The surface in question lies on the phage gp6-like head-tail connector protein, a bacterial sequence belonging to a family that helps join a phage's head to its tail. The binder, a minibinder of 77 residues, lays two of its helices across a patch with two characters. One part is a loop rich in acidic side chains. The other is a helix that offers small and oily residues, a threonine, an aromatic ring and a lysine. A binder here has to satisfy both greasy and charged neighbors.

Target sequence: MWPTLSDCKAQCNIDDDNSFDDGVLVTYLFAAKNHIAVTLNRKIVDKTSDIINENDLALDTGAGDSLRLALLLIVGHWYLNRESTSTLTVKEVPMSFNALLQPYRVY

Starting binder sequence: SKEEEKILKRFERSFRDFKIELKNAKESGDEEDLEELLFSAEKFAKKVKEEAEKLKDPELKKKLLKEREDLLKEMKQ

Modelled complex:
């Protein structure tokens, strides 16, 4: 399973009952899912039983821990930088994000 | 008040974002994404109702509750 909105809020130190930013966080959550899939050039499914093509990657494998952490890192990064007053303060994704994904990438 | 207007603006951004993501999930046909969105949107709408009941400005309260009803309608489509 991908992290939930509640998991993303925990990553950002937002109390679960604080819903002011739920919309932006849900946007980051789905953007992160898509970004990871595109980065890996693979369709990502929840379970090995859901794999249709040989390049599909299942989250219920050892890879899932890396992808889940990568998602939380990038969501946290975007949230931390969301209130920048200038586009020039947009920072690069964390280096650990790319390192977590590199072993699973298909070319 | 100025504080209550800030609260409304923060919620308005979340309403817009949820509506966009609901449309995207419906168009993609990803049932798991849609299920997560509906769960999150329902929880958000409940919190909006709770916060709207605390508002002192009746026009801001009415506006916030209207946005909530619009989101609930979108979720049923």
């Amino acid at each position: 399973m991908w992290p939930t909105l509640s998991d993303c809020k925990a990553q950002c130190n937002i109390d679960d009952d604080n819903s002011f930013d739920d919309g932006v966080l849900v946007t980051y959550l789905f953007a992160a899912k898509n970004h990871i899939a595109v980065t890996l050039n693979r369709k990502i499914v929840d379970k090995t039983s859901d794999i249709i093509n040989e390049n599909d990657l299942a989250l219920d494998t050892g890879a899932g821990d890396s992808l889940r952490l990568a998602l939380l890192l990038i969501v946290g990064h975007w949230y931390l930088n969301r209130e920048s007053t200038s586009t020039l303060t947009v920072k690069e994704v964390p280096m650990s994000f790319n390192a977590l994904l590199q072993p699973y990438r298909v070319y | 008040s100025k504080e209550e207007e800030k609260i409304l603006k923060r919620f308005e951004r979340s309403f817009r974002d949820f509506k966009i993501e609901l449309k995207n999930a419906k168009e993609s046909g990803d049932e798991e994404d849609l299920e997560e969105l509906l769960f999150s949107a329902e929880k958000f709408a409940k919190k909006v109702k709770e916060e709207a009941e605390k508002l002192k400005d009746p026009e801001l309260k009415k506006k916030l509750l209207k946005e909530r009803e619009d989101l609930l309608k979108e979720m049923k489509q």

Everything reported below, structures and outcomes alike, was computed: a prediction model's score for the interface set each label, and nothing was measured in a laboratory.

In the starting design, binder helix 1 set I7, R10 and F11 against target F20, and F18 against target D22, G23 and V26. Binder helix 2 placed L37 on target V26 and F30, and F44 on target S19 and D22. Each variant below was compared with the running best, which at first was this starting design.

## Variant 1: E32Q and E36D

Both mutations fell on binder helix 2. E32 sat near target D46, an unfavorable pairing of two negative charges, while the side chain of E36 hydrogen-bonded to the backbone of target L5. The pair was predicted to leave binding essentially unchanged, and the running best stayed as it was. Q32 had only slight contact with D46, and D36 exchanged its L5 hydrogen bond for a salt bridge with target K33. Removing a like-charge clash and trading one polar contact for another may simply have amounted to little.

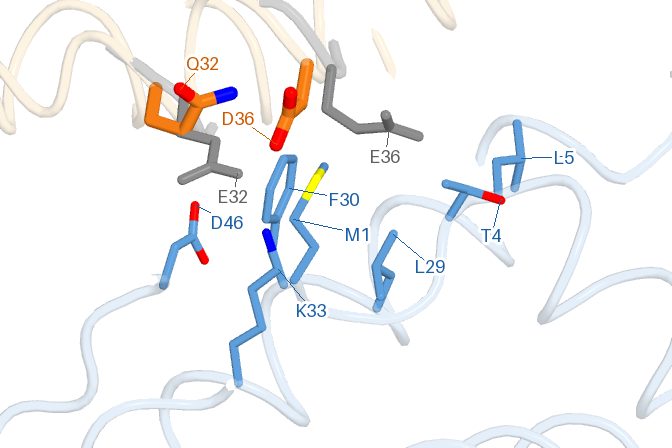
Close-up of E32Q and E36D, with the old side chains gray, the new ones orange and target residues, including L5, K33 and D46, blue. In every panel, a dashed line is a polar contact in that particular model; the text goes by what most predictions agree on, which may be fewer bonds.

## Variant 2: D33E

Binder D33, also on helix 2, packed against target F30 and formed a salt bridge with target K33. Lengthening it to glutamate kept the negative charge. No clear change in binding was predicted, so D33 was retained. E33 still packed on F30 but lost its salt bridge, and the neighboring binder residue E36 formed one with K33 instead. An acidic partner for the lysine was therefore preserved, which may be why the swap was tolerated.

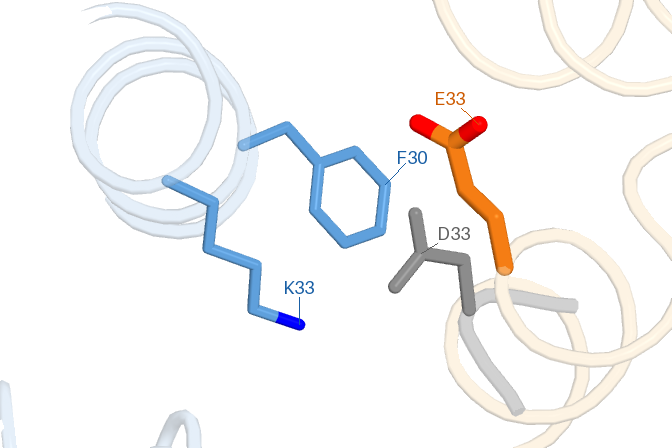
Close-up of D33E beside target F30 and K33.

## Variant 3: R10M and D17V

These mutations were both on binder helix 1. R10 lay on target F20 and paired with the acidic target D21, while binder D17 touched target G23 and hydrogen-bonded to the backbone of V24. Together they were predicted to destabilize the complex severely, and neither was kept. The model could not place this variant with confidence, so its new contacts cannot be read. Both replacements are uncharged and oily, so the likely cost was losing polar partners, though the pair does not show which loss mattered more.

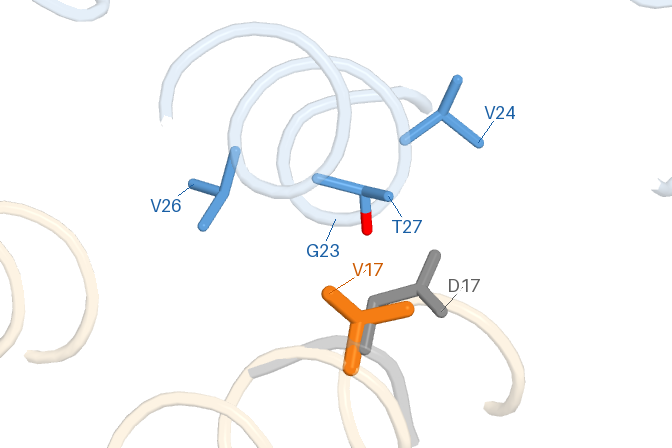
Close-up of D17V, with target G23, V24, V26 and T27.

## Variant 4: E21D and F44V

Binder E21, on helix 1, packed on target T27 and F30. F44, on helix 2, covered target S19 and D22. Both mutations shortened or shrank a side chain. A large predicted loss followed, and the running best was unchanged. With no reliable placement of the variant, the contacts cannot apportion the blame. The inference is that smaller side chains left less surface in contact.

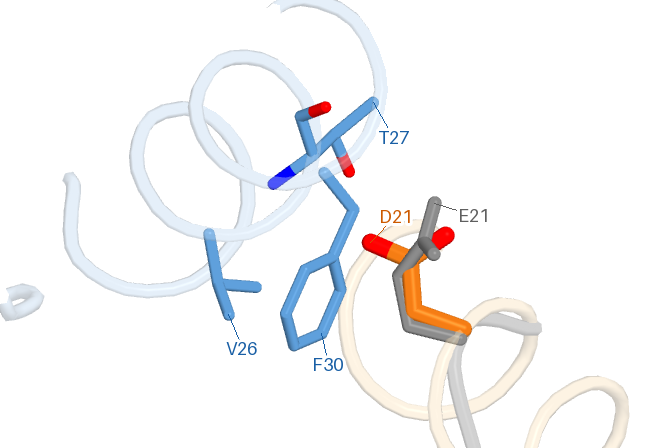
Close-up of E21D, laid onto the earlier design's pose, near target V26, T27 and F30.

## Variant 5: F44H and K47T

F44 was changed again, now to histidine, along with K47 one helical turn further on. Binder K47 packed on target S19 and hydrogen-bonded to the backbone of target D17. The double mutation was predicted to weaken binding greatly and was dropped. Yet H44 still packed on S19 and D22 and added hydrogen bonds to both, while T47 packed on S19 and hydrogen-bonded to it. Elsewhere, binder D17 lost its hydrogen bond to the backbone of target V24. The contact list does not account for so large a drop; one possibility is that histidine's smaller, more polar ring was a poor stand-in for phenylalanine.

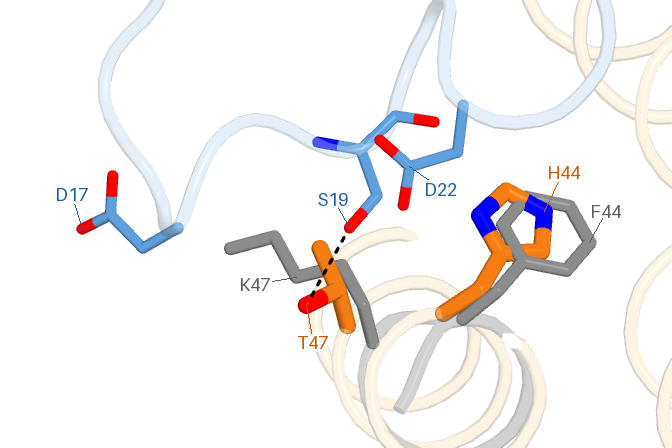
Close-up of F44H and K47T, with target D17, S19 and D22.

## Variant 6: L37V

Binder L37, facing the target from helix 2, packed on V26 and F30. Valine is also oily but smaller. This single mutation was predicted to strengthen binding, and L37V was carried forward in a new running best. V37 kept F30 but not V26, which binder E21 now touched. Binder S14 gained a hydrogen bond to the backbone of target D22 and E36 packed on target L29, while binder D17 and K47 each lost a backbone hydrogen bond. These mixed changes do not fully explain the gain, though a slimmer side chain may have let its neighbors settle closer.

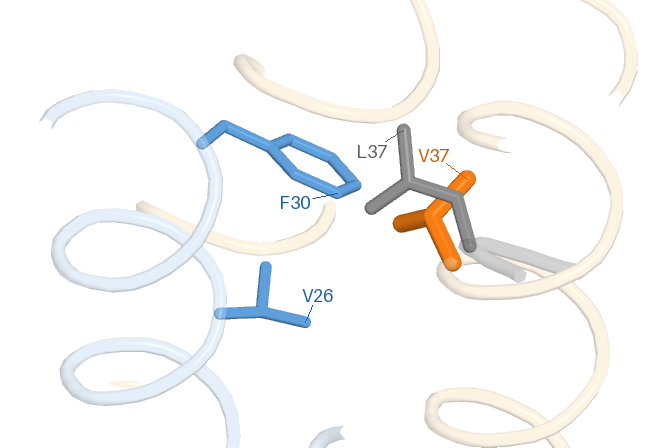
Close-up of L37V against target V26 and F30.

## Variant 7: E32Y and K43I

E32 still faced target D46, charge against like charge, and binder K43 made a salt bridge with target D16. Here both charged residues of helix 2 gave way to bulkier or oilier ones. The predicted loss was large, and both original residues stayed. The variant's pose was too uncertain to interpret. Losing the lysine's positive charge beside an acidic loop is a plausible cause, but E32Y was never tested apart from it.

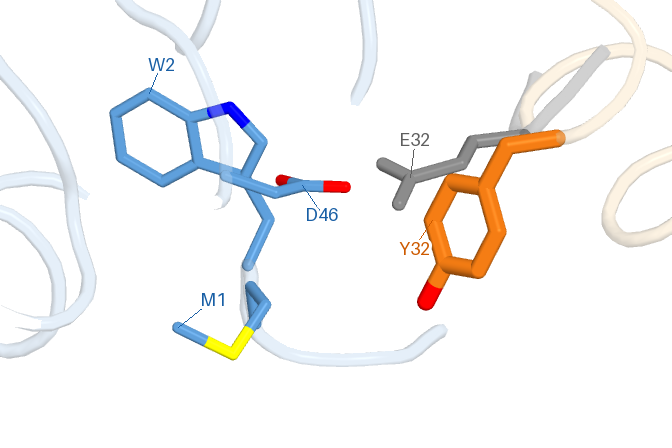
Close-up of E32Y, laid onto the earlier design's pose, near target M1, W2 and D46.

## Variant 8: E21M

In the running best, E21 packed on target V26, T27 and F30 and also hydrogen-bonded to T27. Methionine is similar in length but has no charge. On its own, this mutation was predicted to destabilize the complex strongly, so E21 remained. M21 kept all three packing contacts but lost the hydrogen bond. Binder S14 lost its hydrogen bond to the backbone of D22, and binder D33 its salt bridge with K33. Greasy contact alone apparently could not replace an acidic side chain here.

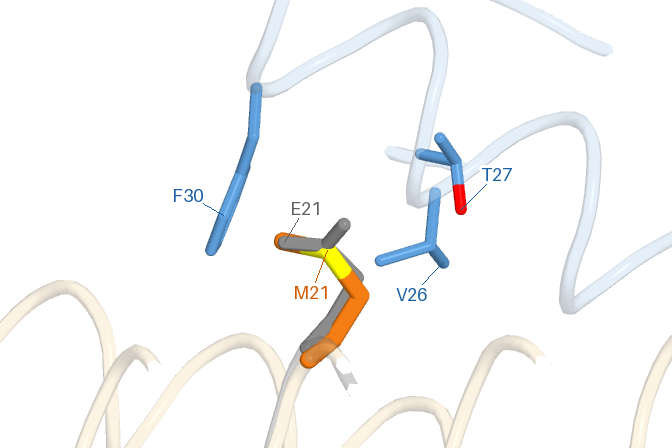
Close-up of E21M, with target V26, T27 and F30.

## Variant 9: K47F

Binder K47 now rested on target D17 and S19. Phenylalanine replaced its flexible, positively charged chain with an uncharged aromatic ring. This single mutation was predicted to diminish binding sharply, and K47 was kept. No trustworthy set of new contacts emerged. The probable reason is electrostatic: a lysine suits an acidic neighbor such as target D17, and a phenylalanine offers it no charge.

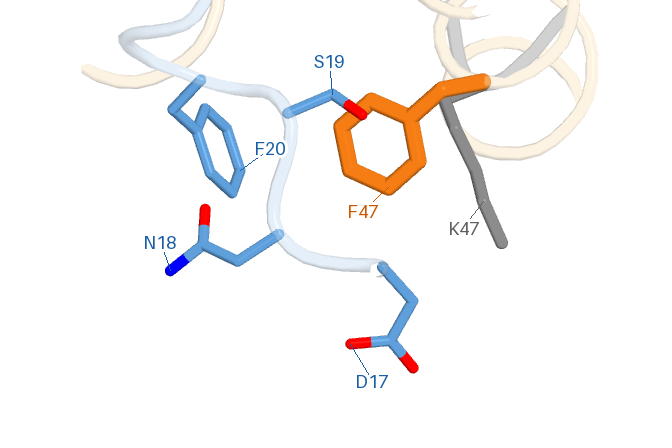
Close-up of K47F, laid onto the earlier design's pose, by target D17, N18, S19 and F20.

## Variant 10: S14W and E21A

Binder S14, a small residue on helix 1, hydrogen-bonded to the backbone of target F20, D22 and G23. E21 made the contacts described above. One mutation inserted a very large side chain, and the other removed most of one. Together they brought a large predicted loss, leaving the running best in place. The model gave no dependable pose. Tryptophan was probably too bulky for a spot where serine sat close to the target backbone, although E21A may have contributed as well.

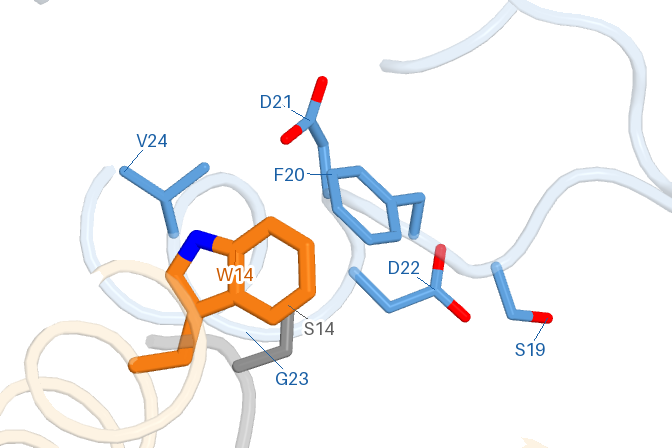
Close-up of S14W, around target F20, D22 and G23.

## Variant 11: D17E and S40I

Binder D17 packed on target G23 and V24. S40, on helix 2, made only slight contact with target L5 and V26. The pair was predicted to boost binding, and both D17E and S40I joined L37V in the new running best. E17 held its earlier contacts and added a hydrogen bond to target T27, while I40 packed on L5 and V26. Binder E36 took over the salt bridge with K33 from D33, and E21 gave up its packing on V26 and F30. Longer reach at 17 and more oily surface at 40 both suit their neighbors, but their shares of the gain were not separated.

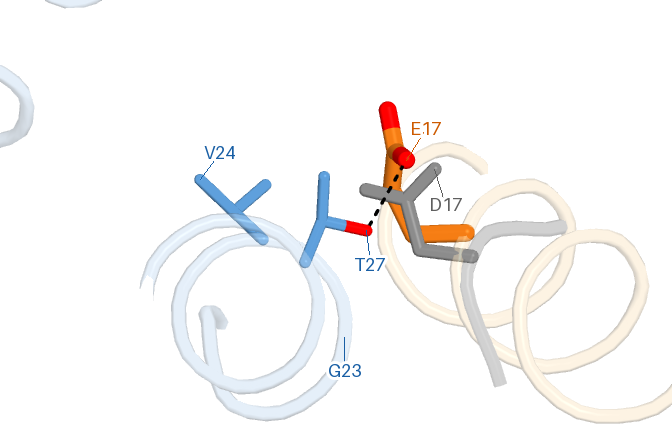
Close-up of D17E, with target G23, V24 and T27.

## Variant 12: R10E and R13K

Binder R10 still packed on target F20 and paired with D21, and R13 packed on target V24. R10E reversed a charge, whereas R13K preserved one. This combination was predicted to weaken binding severely and went no further. Its contacts could not be modelled with confidence. The likelier culprit is glutamate, whose negative charge should repel target D21, but R13K was not tested alone.

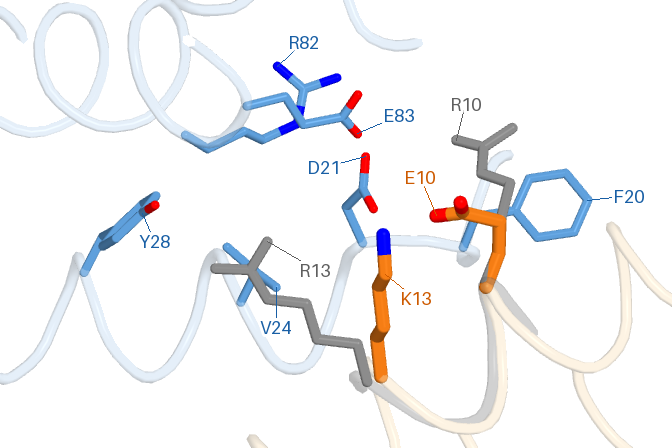
Close-up of R10E and R13K, laid onto the earlier design's pose, near target F20, D21 and V24.

## Variant 13: E36P

Binder E36 packed on target F30 and held the salt bridge with K33. Proline took its place in the middle of helix 2. A large predicted loss resulted from this one mutation, and E36 stayed. The altered interface was not resolved reliably. Proline commonly disrupts a helix when placed within it, and it also lacks the negative charge that met K33.

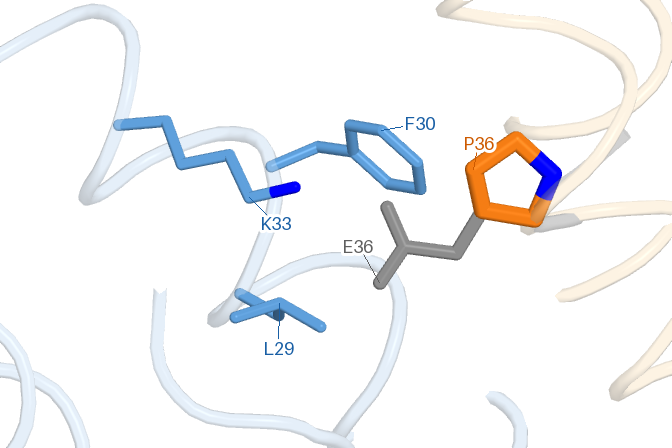
Close-up of E36P, laid onto the earlier design's pose, by target L29, F30 and K33.

## Variant 14: F44L

F44 continued to cover target S19 and D22. Leucine kept the oily character but not the aromatic ring. Even this modest-looking change was predicted to destabilize the complex strongly, so F44 was retained. There was no confident set of contacts for L44. Because the mutation was made alone, it suggests that general greasiness is not enough here and that the broad aromatic ring matters.

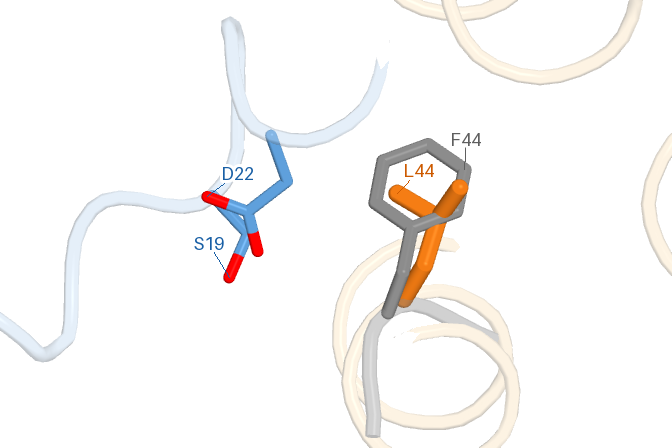
Close-up of F44L against target S19 and D22.

## Variant 15: K2P and R10K

Binder K2, near the start of helix 1, had no lasting contact with the target. R10 packed on F20 and paired with D21. The two mutations were predicted to strengthen binding, and both were carried forward. P2 still made no steady contact, and K10 kept F20 but lost the salt bridge, while binder E17 gained packing on T27. The contacts do not clearly explain the gain. At least the positive charge near D21 survived, and P2 may have acted indirectly.

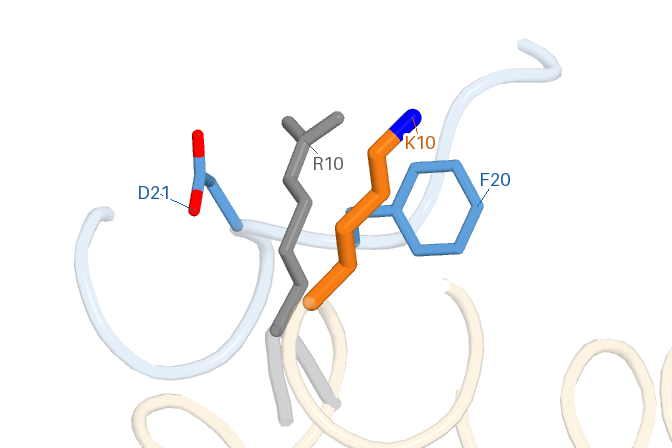
Close-up of R10K, with target F20 and D21.

## Variant 16: F11M and E36Y

F11 packed on target F20 from helix 1, and E36 still packed on F30 and bridged to K33. Together the mutations were predicted to weaken binding plainly, though not drastically, and were left out. M11 remained on F20. Y36 packed on L29 and F30 and hydrogen-bonded to the backbone of L5, but its salt bridge was gone. Binder F44 also lost its packing on D22, and K10 came near the like-charged target R82. Losing the acidic partner for K33 is one reasonable explanation.

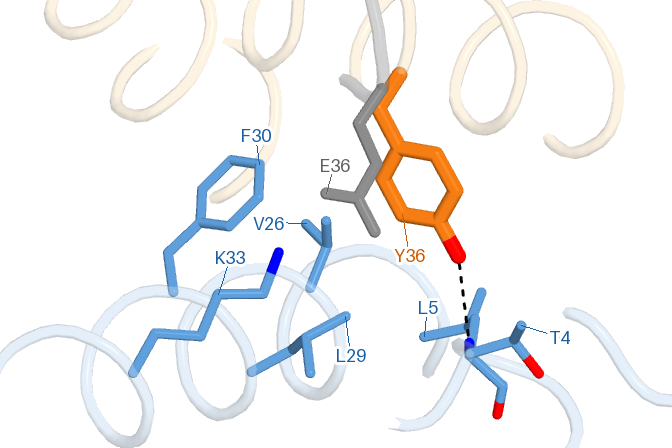
Close-up of E36Y, near target L5, L29, F30 and K33.

## Variant 17: F11D and F18L

Both mutations removed aromatic rings from helix 1: F11 from target F20, and F18 from target D22, G23 and V26. The predicted loss was large, and both phenylalanines stayed. No firm pose was available to show what replaced their contacts. A charged aspartate is a poor match for the aromatic F20, and leucine has less surface than phenylalanine, but the two effects cannot be told apart.

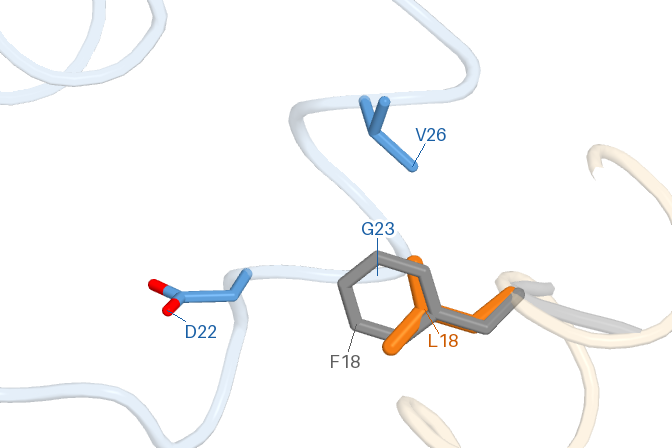
Close-up of F18L, laid onto the earlier design's pose, with target D22, G23 and V26.

## Variant 18: K10R and E36N

K10 packed on target F20, and E36 on F30 with its salt bridge to K33. K10R restored the original residue, while E36N removed a negative charge. This pair was predicted to diminish binding greatly, so K10 and E36 remained. The new contacts were too uncertain to use. Since arginine had served at position 10 before, the lost charge opposite K33 is the more likely cause, though not a proven one.

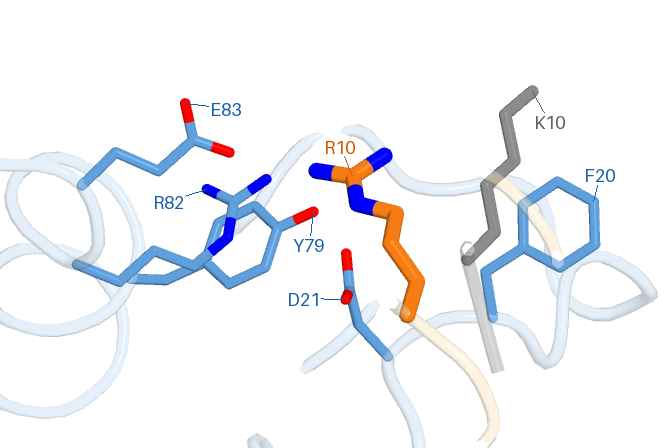
Close-up of K10R, near target F20, D21 and R82.

## Variant 19: F18Q and K47E

F18 still packed on target D22, G23 and V26, and K47 on S19. Glutamine brought polarity to the first site, and glutamate reversed the charge at the second. The double mutation was predicted to destabilize the complex severely and was rejected. Its pose could not be trusted. A polar chain in an oily contact and a negative charge near the acidic loop are both plausible faults, with no way to divide them.

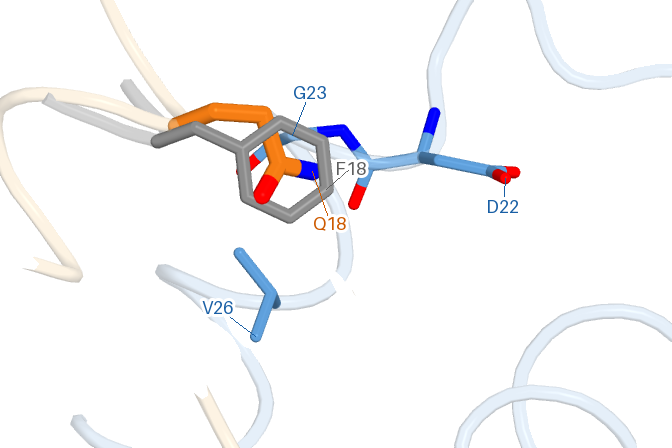
Close-up of F18Q, laid onto the earlier design's pose, beside target D22, G23 and V26.

## What this target wants from a binder

The overall best was the running best set by K2P with R10K. It carried K2P, R10K, D17E, L37V and S40I, and showed a large predicted gain over the start.

Final binder sequence: SPEEEKILKKFERSFREFKIELKNAKESGDEEDLEEVLFIAEKFAKKVKEEAEKLKDPELKKKLLKEREDLLKEMKQ

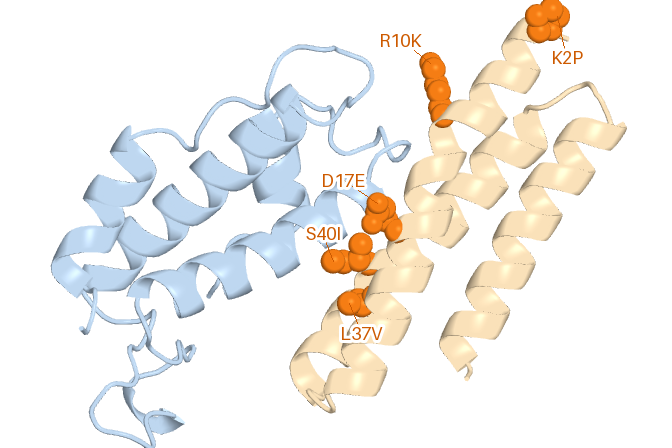
The whole final complex, target pale blue and binder pale orange, with the side chains that differ from the start as orange spheres.

The predictions favor an aromatic anchor at binder position 44, over target S19 and D22. Leucine alone brought a large predicted loss, and valine and histidine fared no better in pairs. Phenylalanine also looks valuable at 18 and 11, beside target V26 and F20, but those positions were only changed in company. At 37, a slim valine against F30 was favored over leucine. Isoleucine at 40, near L5, arrived in a favorable pair.

Charge should complement the target. The predictions favor lysine at 47 near the acidic loop, and a positive residue at 10, where lysine came with a gain but was never isolated from K2P. Glutamate is favored at 21, near T27, since methionine alone was costly. At 17, glutamate accompanied a gain and adds a hydrogen bond to T27. Position 36 prefers an acidic residue facing K33: aspartate appeared tolerable in a pair, while proline alone was strongly disfavored. Position 33 accepted either acid.

What to avoid, on these predictions, is proline within helix 2, oily replacements for E21 or K47, and smaller substitutes for F44. Bulk at position 14, where serine meets the target backbone, and loss of positive charge at 43 also look risky, though both rest on paired mutations.